The target is a DUF6883 domain-containing protein: MRLSSDVVIPDEKLTKYLLVHRLWDDKSKFLGLAGFTKDNPTELKKALVVLARDCEAIYDGDSEYGEFFRTEGVLMGPNGRALKVTAVWLRWKADGQVRFVTLKPRRENIK

The starting design is a 90-residue helical minibinder: MKKEEKLLNKMAEEAFSELKKKVKKLKKKKSKITKEDVFDFQSAIIIAQDQLENFVEDYGFSKEAKKYFNEFRNLDKKWQKKFYKEYKSQ

Folding the sequences together gives this model.
Amino acid sequence: MRLSSDVVIPDEKLTKYLLVHRLWDDKSKFLGLAGFTKDNPTELKKALVVLARDCEAIYDGDSEYGEFFRTEGVLMGPNGRALKVTAVWLRWKADGQVRFVTLKPRRENIK
Amino acid sequence: MKKEEKLLNKMAEEAFSELKKKVKKLKKKKSKITKEDVFDFQSAIIIAQDQLENFVEDYGFSKEAKKYFNEFRNLDKKWQKKFYKEYKSQ
């Protein structure tokens, strides 16, 4: 299944969570490797829309509020580097919209 | 007590603090609770659980980690139900 390009990505998730330095699980350091920073949040939003449009969305369980999906793919950064990610989406039952929840690096089994 | 357990406790405390701040903000809200408020709270729970999963992947699965998973689940059920009910009753 593929998500459409009209997914909902709340701006505060970009500017107040993903792209902000955090003491634990600091996603901004990872995203920064590809040139995503708090100074260019629209670049990350565009990349997430592309991920939703172009990657297979895999059903990842239910909640009381809707259905979870994950997309495994690549975020192409403004500096030309690619990040392998898993993004988490929720198709929210209350309005039927697919909403971005979070992302994390796609881990390799090396070590 | 191992150093890994000490790190786990610190991570869990930070995650619970963030969730409790969101609960406090919604409880004090004078305006209507929006669908975005409810979604923001639910996604914060999911993010906290993801942080714990990342810790377990890096440092191992322990009895204390199971305890924190249960605590996040209980907090989710208590407050998500409450805020969703308030949203729907408006």

The target site spans strands bearing Phe68, Trp92, Arg99 and Lys104, helical residues including Lys13 and Tyr17, and loops carrying Arg22 to Asp25, Tyr65 and Asp95. The binder meets it mainly through helix 2. All structures and binding effects here are computed predictions, with no experimental measurement behind them. Each step mutates the running best, initially the starting design.

## Step 1

Binder Gln42 and Tyr84 both rest against target Tyr65. What does Gln42→Lys + Tyr84→Asn do to the interaction?

It is predicted to loosen it. The variant cannot be placed reliably on the target, so its contacts are unknown and neither mutation can be singled out.

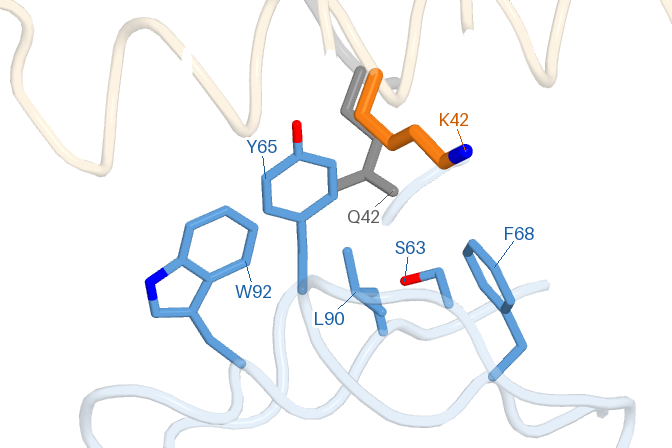
Gln42→Lys near target Tyr65, Phe68 and Trp92, with the old side chain gray, the new one orange and target residues blue. Throughout, dashed lines are the polar contacts of just the one model drawn; some don't hold up in repeat predictions, and the text doesn't count them.

## Step 2

Binder Glu57, in helix 2, forms a salt bridge with target Arg107. Does Glu57→Leu retain, exceed or fall short of the binding of the running best?

Its predicted binding falls short. Leu57 finds no lasting contact, and binder Glu14 leaves target Leu23. Losing the charge pair is a plausible cause.

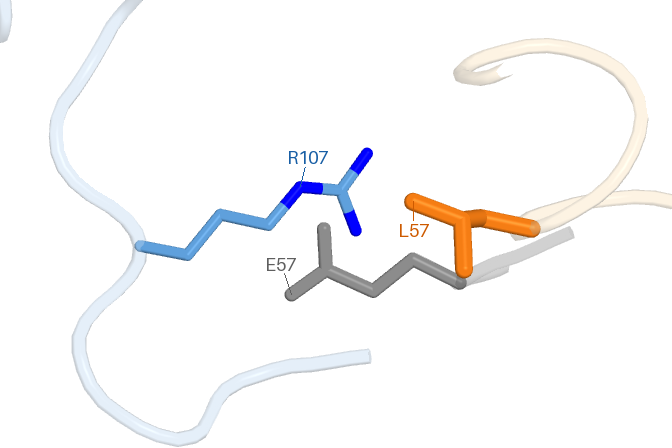
Glu57→Leu beside target Arg107.

## Step 3

Binder Ala44, in helix 2, has no regular target partner. Is Ala44→Ser a stronger or weaker binder than the running best?

Stronger in the prediction, so it is carried forward. Ser44 only grazes target Lys13. A small hydroxyl may suit that charged neighbor, though so faint a contact explains little.

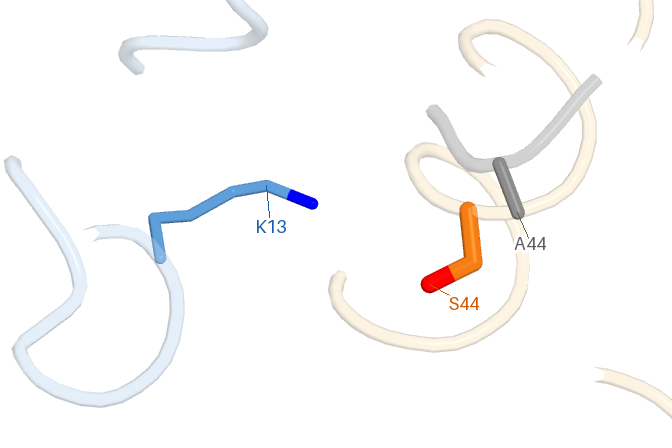
Ala44→Ser beside target Lys13.

## Step 4

Binder Lys10 and Ala15, in helix 1, make no lasting target contact. What does Lys10→Leu + Ala15→Tyr do to the interaction?

It tightens the modelled interaction, and both mutations are kept. Leu10 meets target Leu23, while Tyr15 lies against target Arg22 and hydrogen-bonds to it. Binder Glu14 gains hydrogen bonds to the target backbone at Leu23 and Trp24, and binder Gln51 bonds to Trp24. Together, the mutations probably seat helix 1 better on this loop.

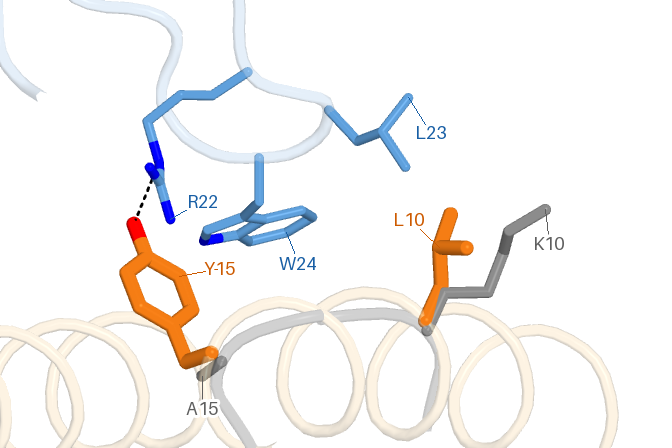
Lys10→Leu + Ala15→Tyr near target Arg22, Leu23 and Trp24.

## Step 5

Binder Glu14 holds that loop's backbone. In helix 2, Lys35 touches target Trp92 and pairs with Asp95, while binder Glu36 has no partner. Does Glu14→Tyr + Lys35→Val + Glu36→Tyr retain, exceed or fall short of the running best's binding?

It is predicted to fall far short. Tyr14 contacts target Arg22 through Trp24, Val35 keeps Trp92, and Tyr36 reaches target Pro10. However, the backbone bonds and salt bridge vanish, and binder Leu10 and Tyr15 disengage. The new packing apparently cannot repay these losses.

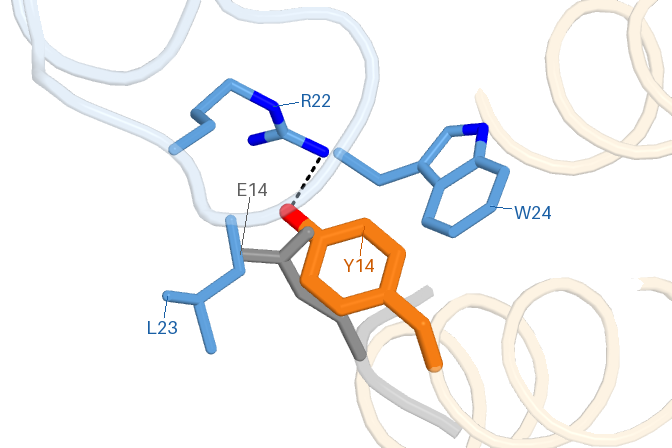
Glu14→Tyr near target Arg22, Leu23 and Trp24.

## Step 6

Binder Gln42 now touches target Tyr65 and hydrogen-bonds to Trp92, while binder Asp58 is unengaged. Is Gln42→Arg + Asp58→Asn a stronger or weaker binder than the running best?

Much weaker, by prediction. Arg42 hydrogen-bonds to Tyr65 but gives up Trp92. Arginine may be too long to serve both rings, although its effect is not isolated.

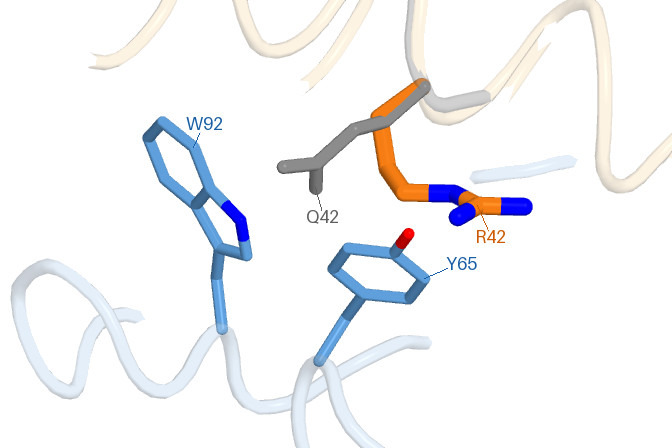
Gln42→Arg with target Tyr65 and Trp92.

## Step 7

Binder Asp76, in helix 3, hydrogen-bonds to target Tyr65 near the like-charged Glu64. What does Asp76→Glu do to the interaction?

Nothing notable: the predicted interaction holds, and the running best keeps Asp76. Glu76 preserves the bond and adds packing against Tyr65, but remains near Glu64. The unchanged charge may explain the similar result.

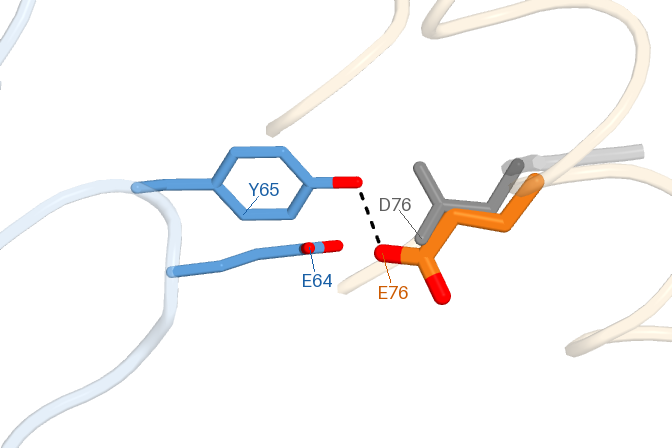
Asp76→Glu beside target Glu64 and Tyr65.

## Step 8

Binder Lys35 contacts target Trp92 and Asp95 but lies near the positive Arg99, and binder Glu36 is free. Does Lys35→Gln + Glu36→Leu retain, exceed or fall short of the running best's binding?

Computed binding falls short. Gln35 keeps Trp92 and hydrogen-bonds to Arg99, which Leu36 brushes. The lost Asp95 salt bridge may outweigh the relief from repulsion, though removing Glu36's charge could also matter.

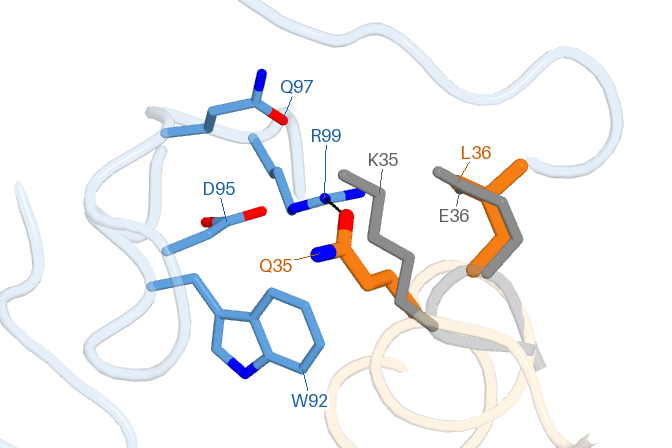
Lys35→Gln + Glu36→Leu near target Trp92, Asp95 and Arg99.

## Step 9

Binder Lys35 and Asp50 form salt bridges with target Asp95 and Lys104, respectively. Is Lys35→Tyr + Asp50→Glu a stronger or weaker binder than the running best?

It is predicted to be far weaker, and no dependable complex emerges. Tyrosine removes a charge and glutamate shifts another, which could disturb both pairings.

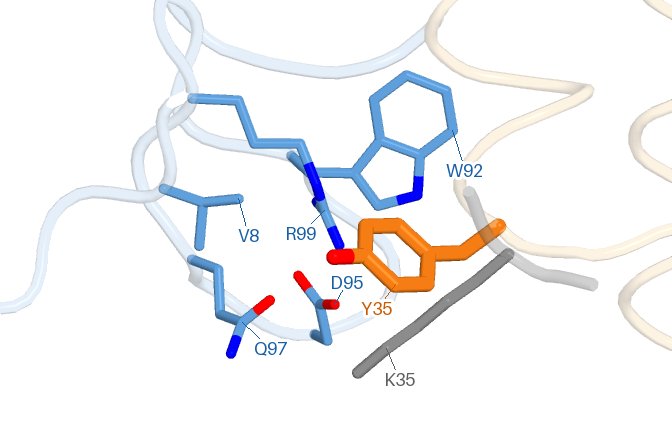
Lys35→Tyr near target Trp92, Asp95 and Arg99.

## Step 10

Binder Tyr15 holds target Arg22, Lys35 contacts target Trp92 and Asp95, and binder Asp58 is free. What does Tyr15→Asp + Lys35→Trp + Asp58→Trp do to the interaction?

It greatly loosens the predicted interaction. The binder's placement is too uncertain to read contacts, but disrupting footholds on helices 1 and 2 together is a possible cause.

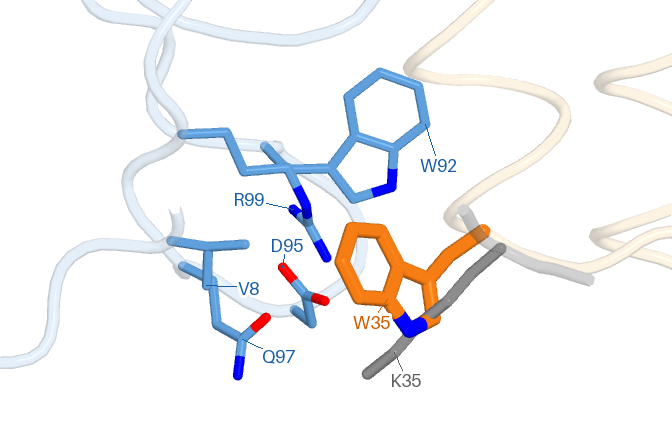
Lys35→Trp near target Trp92, Asp95 and Arg99.

## Step 11

Binder Tyr15 offers target Arg22 a ring and a hydrogen bond, whereas binder Glu36 lacks a partner. Does Tyr15→Met + Glu36→Tyr retain, exceed or fall short of the running best's binding?

It falls far short in the prediction. Neither new residue settles on the target, and binder Leu10, Glu14 and Gln51 lose contacts with target Leu23 or Trp24. This suggests that Tyr15 helps organize the patch, without excluding a cost from Tyr36.

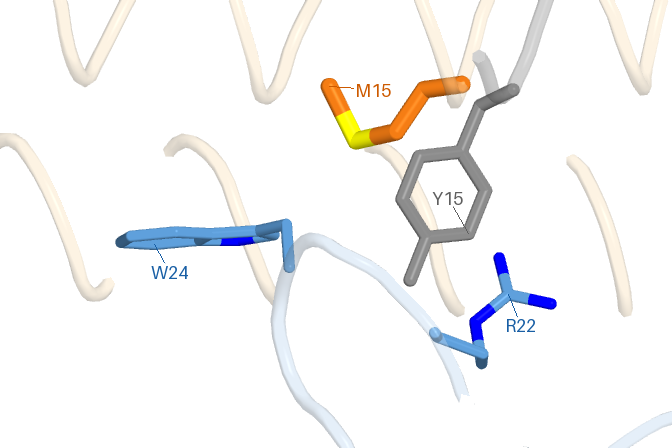
Tyr15→Met beside target Arg22 and Trp24.

## Step 12

Binder Glu18, in helix 1, pairs with target Arg22, while binder Asp40 sits near target Glu12. Is Glu18→Leu + Asp40→Glu a stronger or weaker binder than the running best?

Weaker, as modelled. Leu18 hardly reaches Arg22, binder Tyr15 loses it, and Glu40 still faces a like charge. The salt bridge may have held Arg22 in position for the tyrosine.

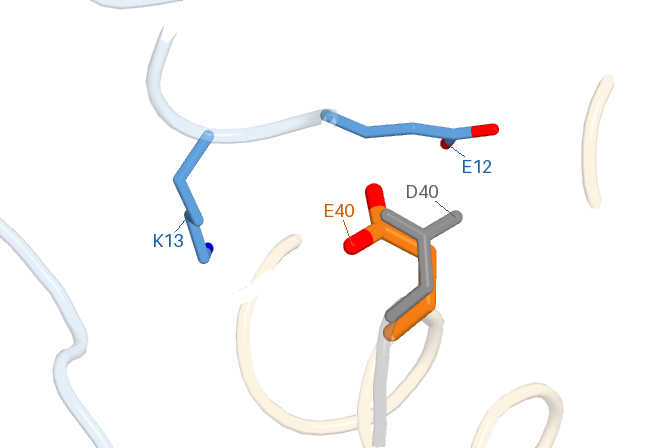
Asp40→Glu near target Glu12 and Lys13.

## Step 13

Binder Glu14 bonds to the target backbone at Leu23 and Trp24, and binder Phe39 nestles among target Pro10, Trp92 and Arg99. Binder Glu57 is now unpaired. What does Glu14→Gln + Phe39→Leu + Glu57→Arg do to the interaction?

It is predicted to loosen it sharply. Gln14 keeps only Trp24, Leu39 loses Pro10, and Arg57 brings positive charge near target Arg107. Binder Tyr15 and Gln42 lose their hydrogen bonds to target Arg22 and Trp92. Reduced packing and repulsion may both contribute.

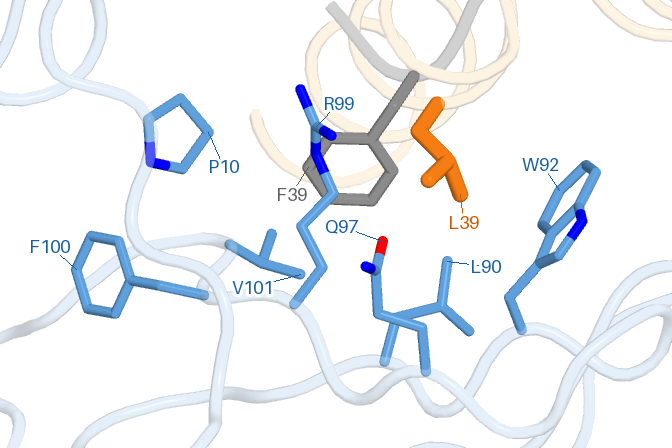
Phe39→Leu among target Pro10, Trp92 and Arg99.

## Step 14

Binder Glu14 and Gln51 hydrogen-bond to the target loop around Trp24, and binder Lys35 pairs with target Asp95. Does Glu14→Ile + Lys35→Glu + Gln51→Arg retain, exceed or fall short of the running best's binding?

Expected binding falls far short, with no trustworthy arrangement to inspect. Chemistry suggests possible costs: isoleucine's side chain cannot hydrogen-bond, and Glu35 could repel Asp95.

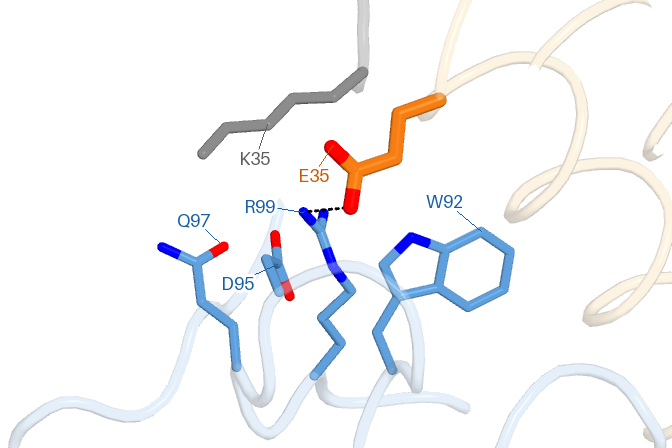
Lys35→Glu near target Trp92, Asp95 and Arg99.

## Step 15

Binder Val38 touches target Trp92, while binder Asn54 in helix 2 and Tyr87 in helix 3 lack stable contacts. Is Val38→Ile + Asn54→Glu + Tyr87→Ile a stronger or weaker binder than the running best?

Stronger by prediction, and all three are carried forward. Ile38 stays on Trp92, Glu54 forms a salt bridge with target Lys104, and Ile87 skims target Ala94. Binder Leu10 leaves target Leu23, and Glu14 trades its backbone bonds for packing against target Trp24. The added charge pair and larger side chain at 38 may outweigh those losses.

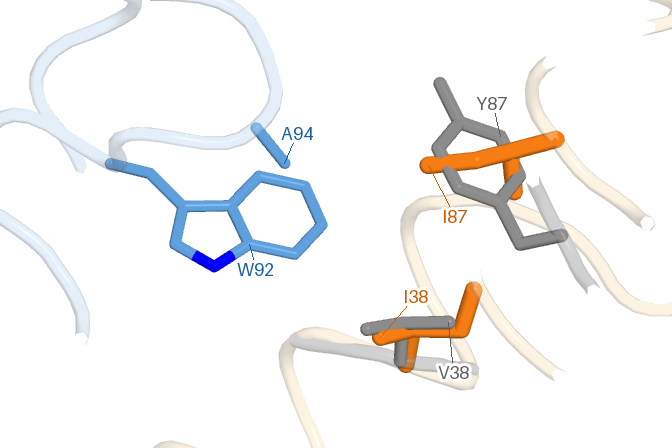
Val38→Ile + Tyr87→Ile near target Trp92 and Ala94.

## Step 16

Binder Ile38 and Phe39 lie against target Trp92, with Phe39 also reaching Pro10 and Arg99. Binder Ile45 grazes target Tyr65. What does Ile38→Met + Phe39→Tyr + Ile45→Arg do to the interaction?

It loosens the computed interaction greatly. Yet Met38 keeps Trp92, Tyr39 adds a hydrogen bond to the target backbone at Phe100, and Arg45 bonds to target Glu64 and Tyr65. These contacts do not explain the result.

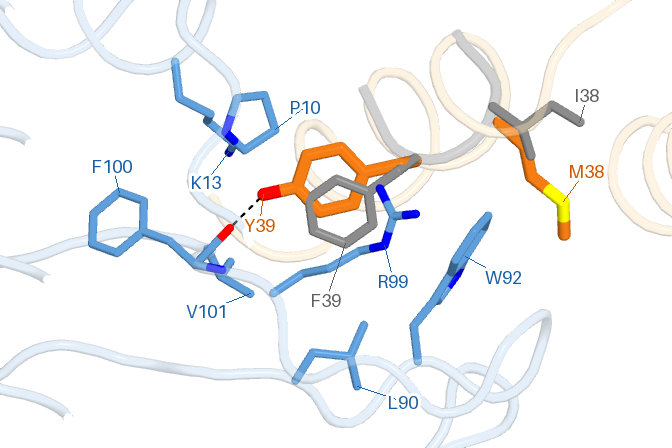
Ile38→Met + Phe39→Tyr among target Pro10, Trp92, Arg99 and Phe100.

## Step 17

Binder Gln42 leans on target Tyr65 and hydrogen-bonds to Trp92. Does Gln42→Val retain, exceed or fall short of the running best's binding?

It is predicted to fall short. Val42 keeps Tyr65 but cannot make the hydrogen bond, and a new salt bridge from binder Glu36 to target Arg99 does not make up the difference. Glutamine's reach and neutral amide seem to suit this spot, consistent with the lysine and arginine variants.

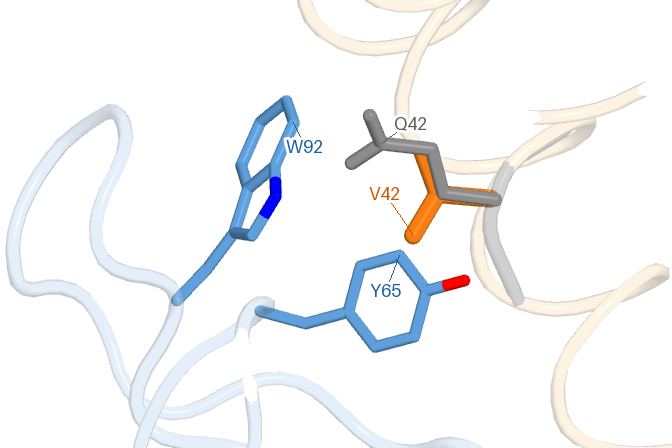
Gln42→Val with target Tyr65 and Trp92.

## Step 18

Binder Glu14 now rests on target Trp24, and binder Tyr84, in helix 3, on target Ala94. Is Glu14→Gln + Tyr84→Trp a stronger or weaker binder than the running best?

Stronger in the model, so both are kept. Gln14 touches target Leu23 and Trp24, while Trp84 spans target Trp92 and Ala94. Binder Gln49 replaces Asp76 on target Tyr65. The larger ring plausibly covers more nonpolar surface, but either mutation could supply the gain.

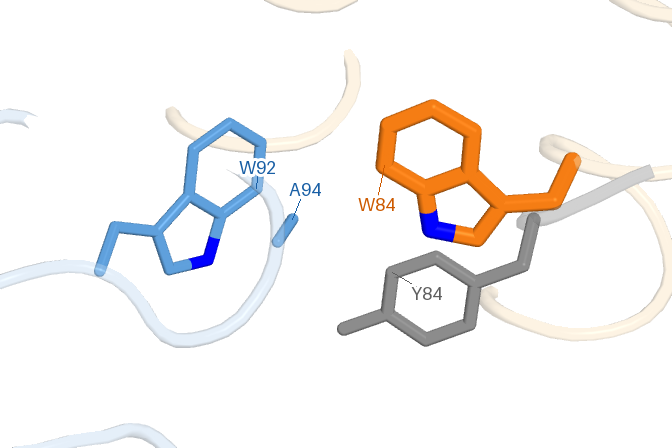
Tyr84→Trp beside target Trp92 and Ala94.

## Step 19

Binder Phe55 and Gln80 originally touched target Trp24 and Tyr65, but no longer do so consistently. What does Phe55→Tyr + Gln80→Ala do to the interaction?

It loosens the predicted interaction. Neither replacement engages the target, yet binder Gln49 leaves Tyr65 and Asp76 returns there, near the like-charged target Glu64. The effect is probably indirect, perhaps through a shift in the helices.

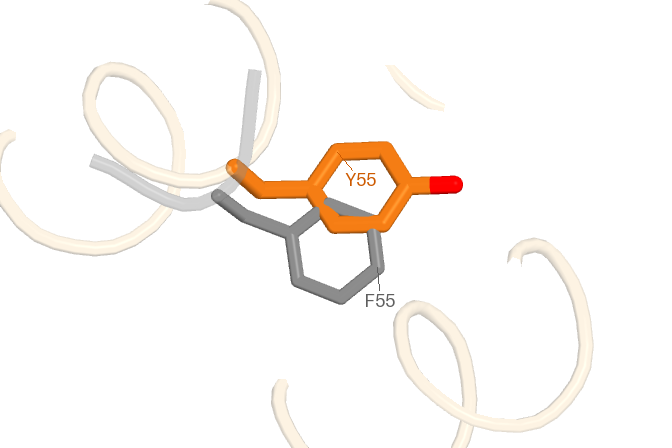
Phe55→Tyr, with no target residue close enough to draw.

## What this target wants

The overall best comes from step 18 and is predicted to bind far better than the start. It carries Lys10→Leu + Glu14→Gln + Ala15→Tyr + Val38→Ile + Ala44→Ser + Asn54→Glu + Tyr84→Trp + Tyr87→Ile.

Its sequence is: MKKEEKLLNLMAEQYFSELKKKVKKLKKKKSKITKEDIFDFQSSIIIAQDQLEEFVEDYGFSKEAKKYFNEFRNLDKKWQKKFWKEIKSQ

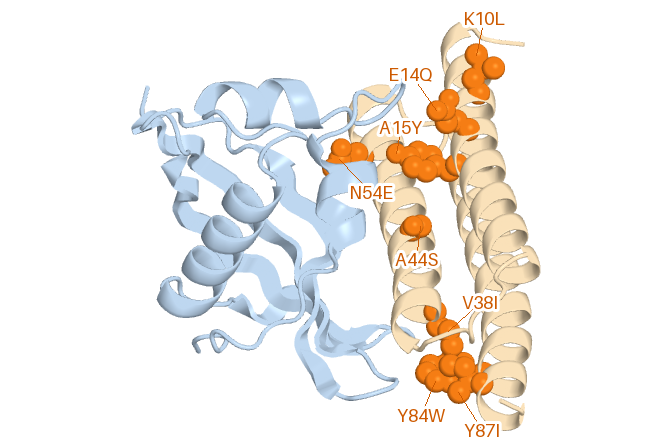
The final complex, with the target pale blue, the binder pale orange and side chains changed from the start as orange spheres.

The predictions favor a hydrophobic center. Binder Ile38, Phe39 and Trp84 gather around target Trp92, Ile46 meets target Tyr65 and Phe68, and Ile47 meets target Tyr17 and Thr102. Neutral polar side chains supply hydrogen bonds, from binder Gln42, Ser43, Gln49 and Gln51 to target Trp92, Lys13, Tyr65 and Asp25, respectively. Single mutations support glutamine at 42 and serine at 44.

Around this center, the models favor complementary charges: binder Lys35 for target Asp95, and binder acids at 18 for Arg22, at 36 for Arg99, and at 50 and 54 for Lys104. In helix 1, Met11 and Gln14 cover the target's Trp24 loop. Binder Leu10 and Tyr15 helped as a pair, though neither keeps a firm contact in the final complex.

The predictions argue against trading salt bridges for nonpolar side chains. Every variant replacing binder Lys35, Phe39 or Gln42 fared worse, although only Gln42 was changed alone. They favor keeping these residues while extending packing and charge pairing around them, and they show that extra contacts alone do not guarantee a gain.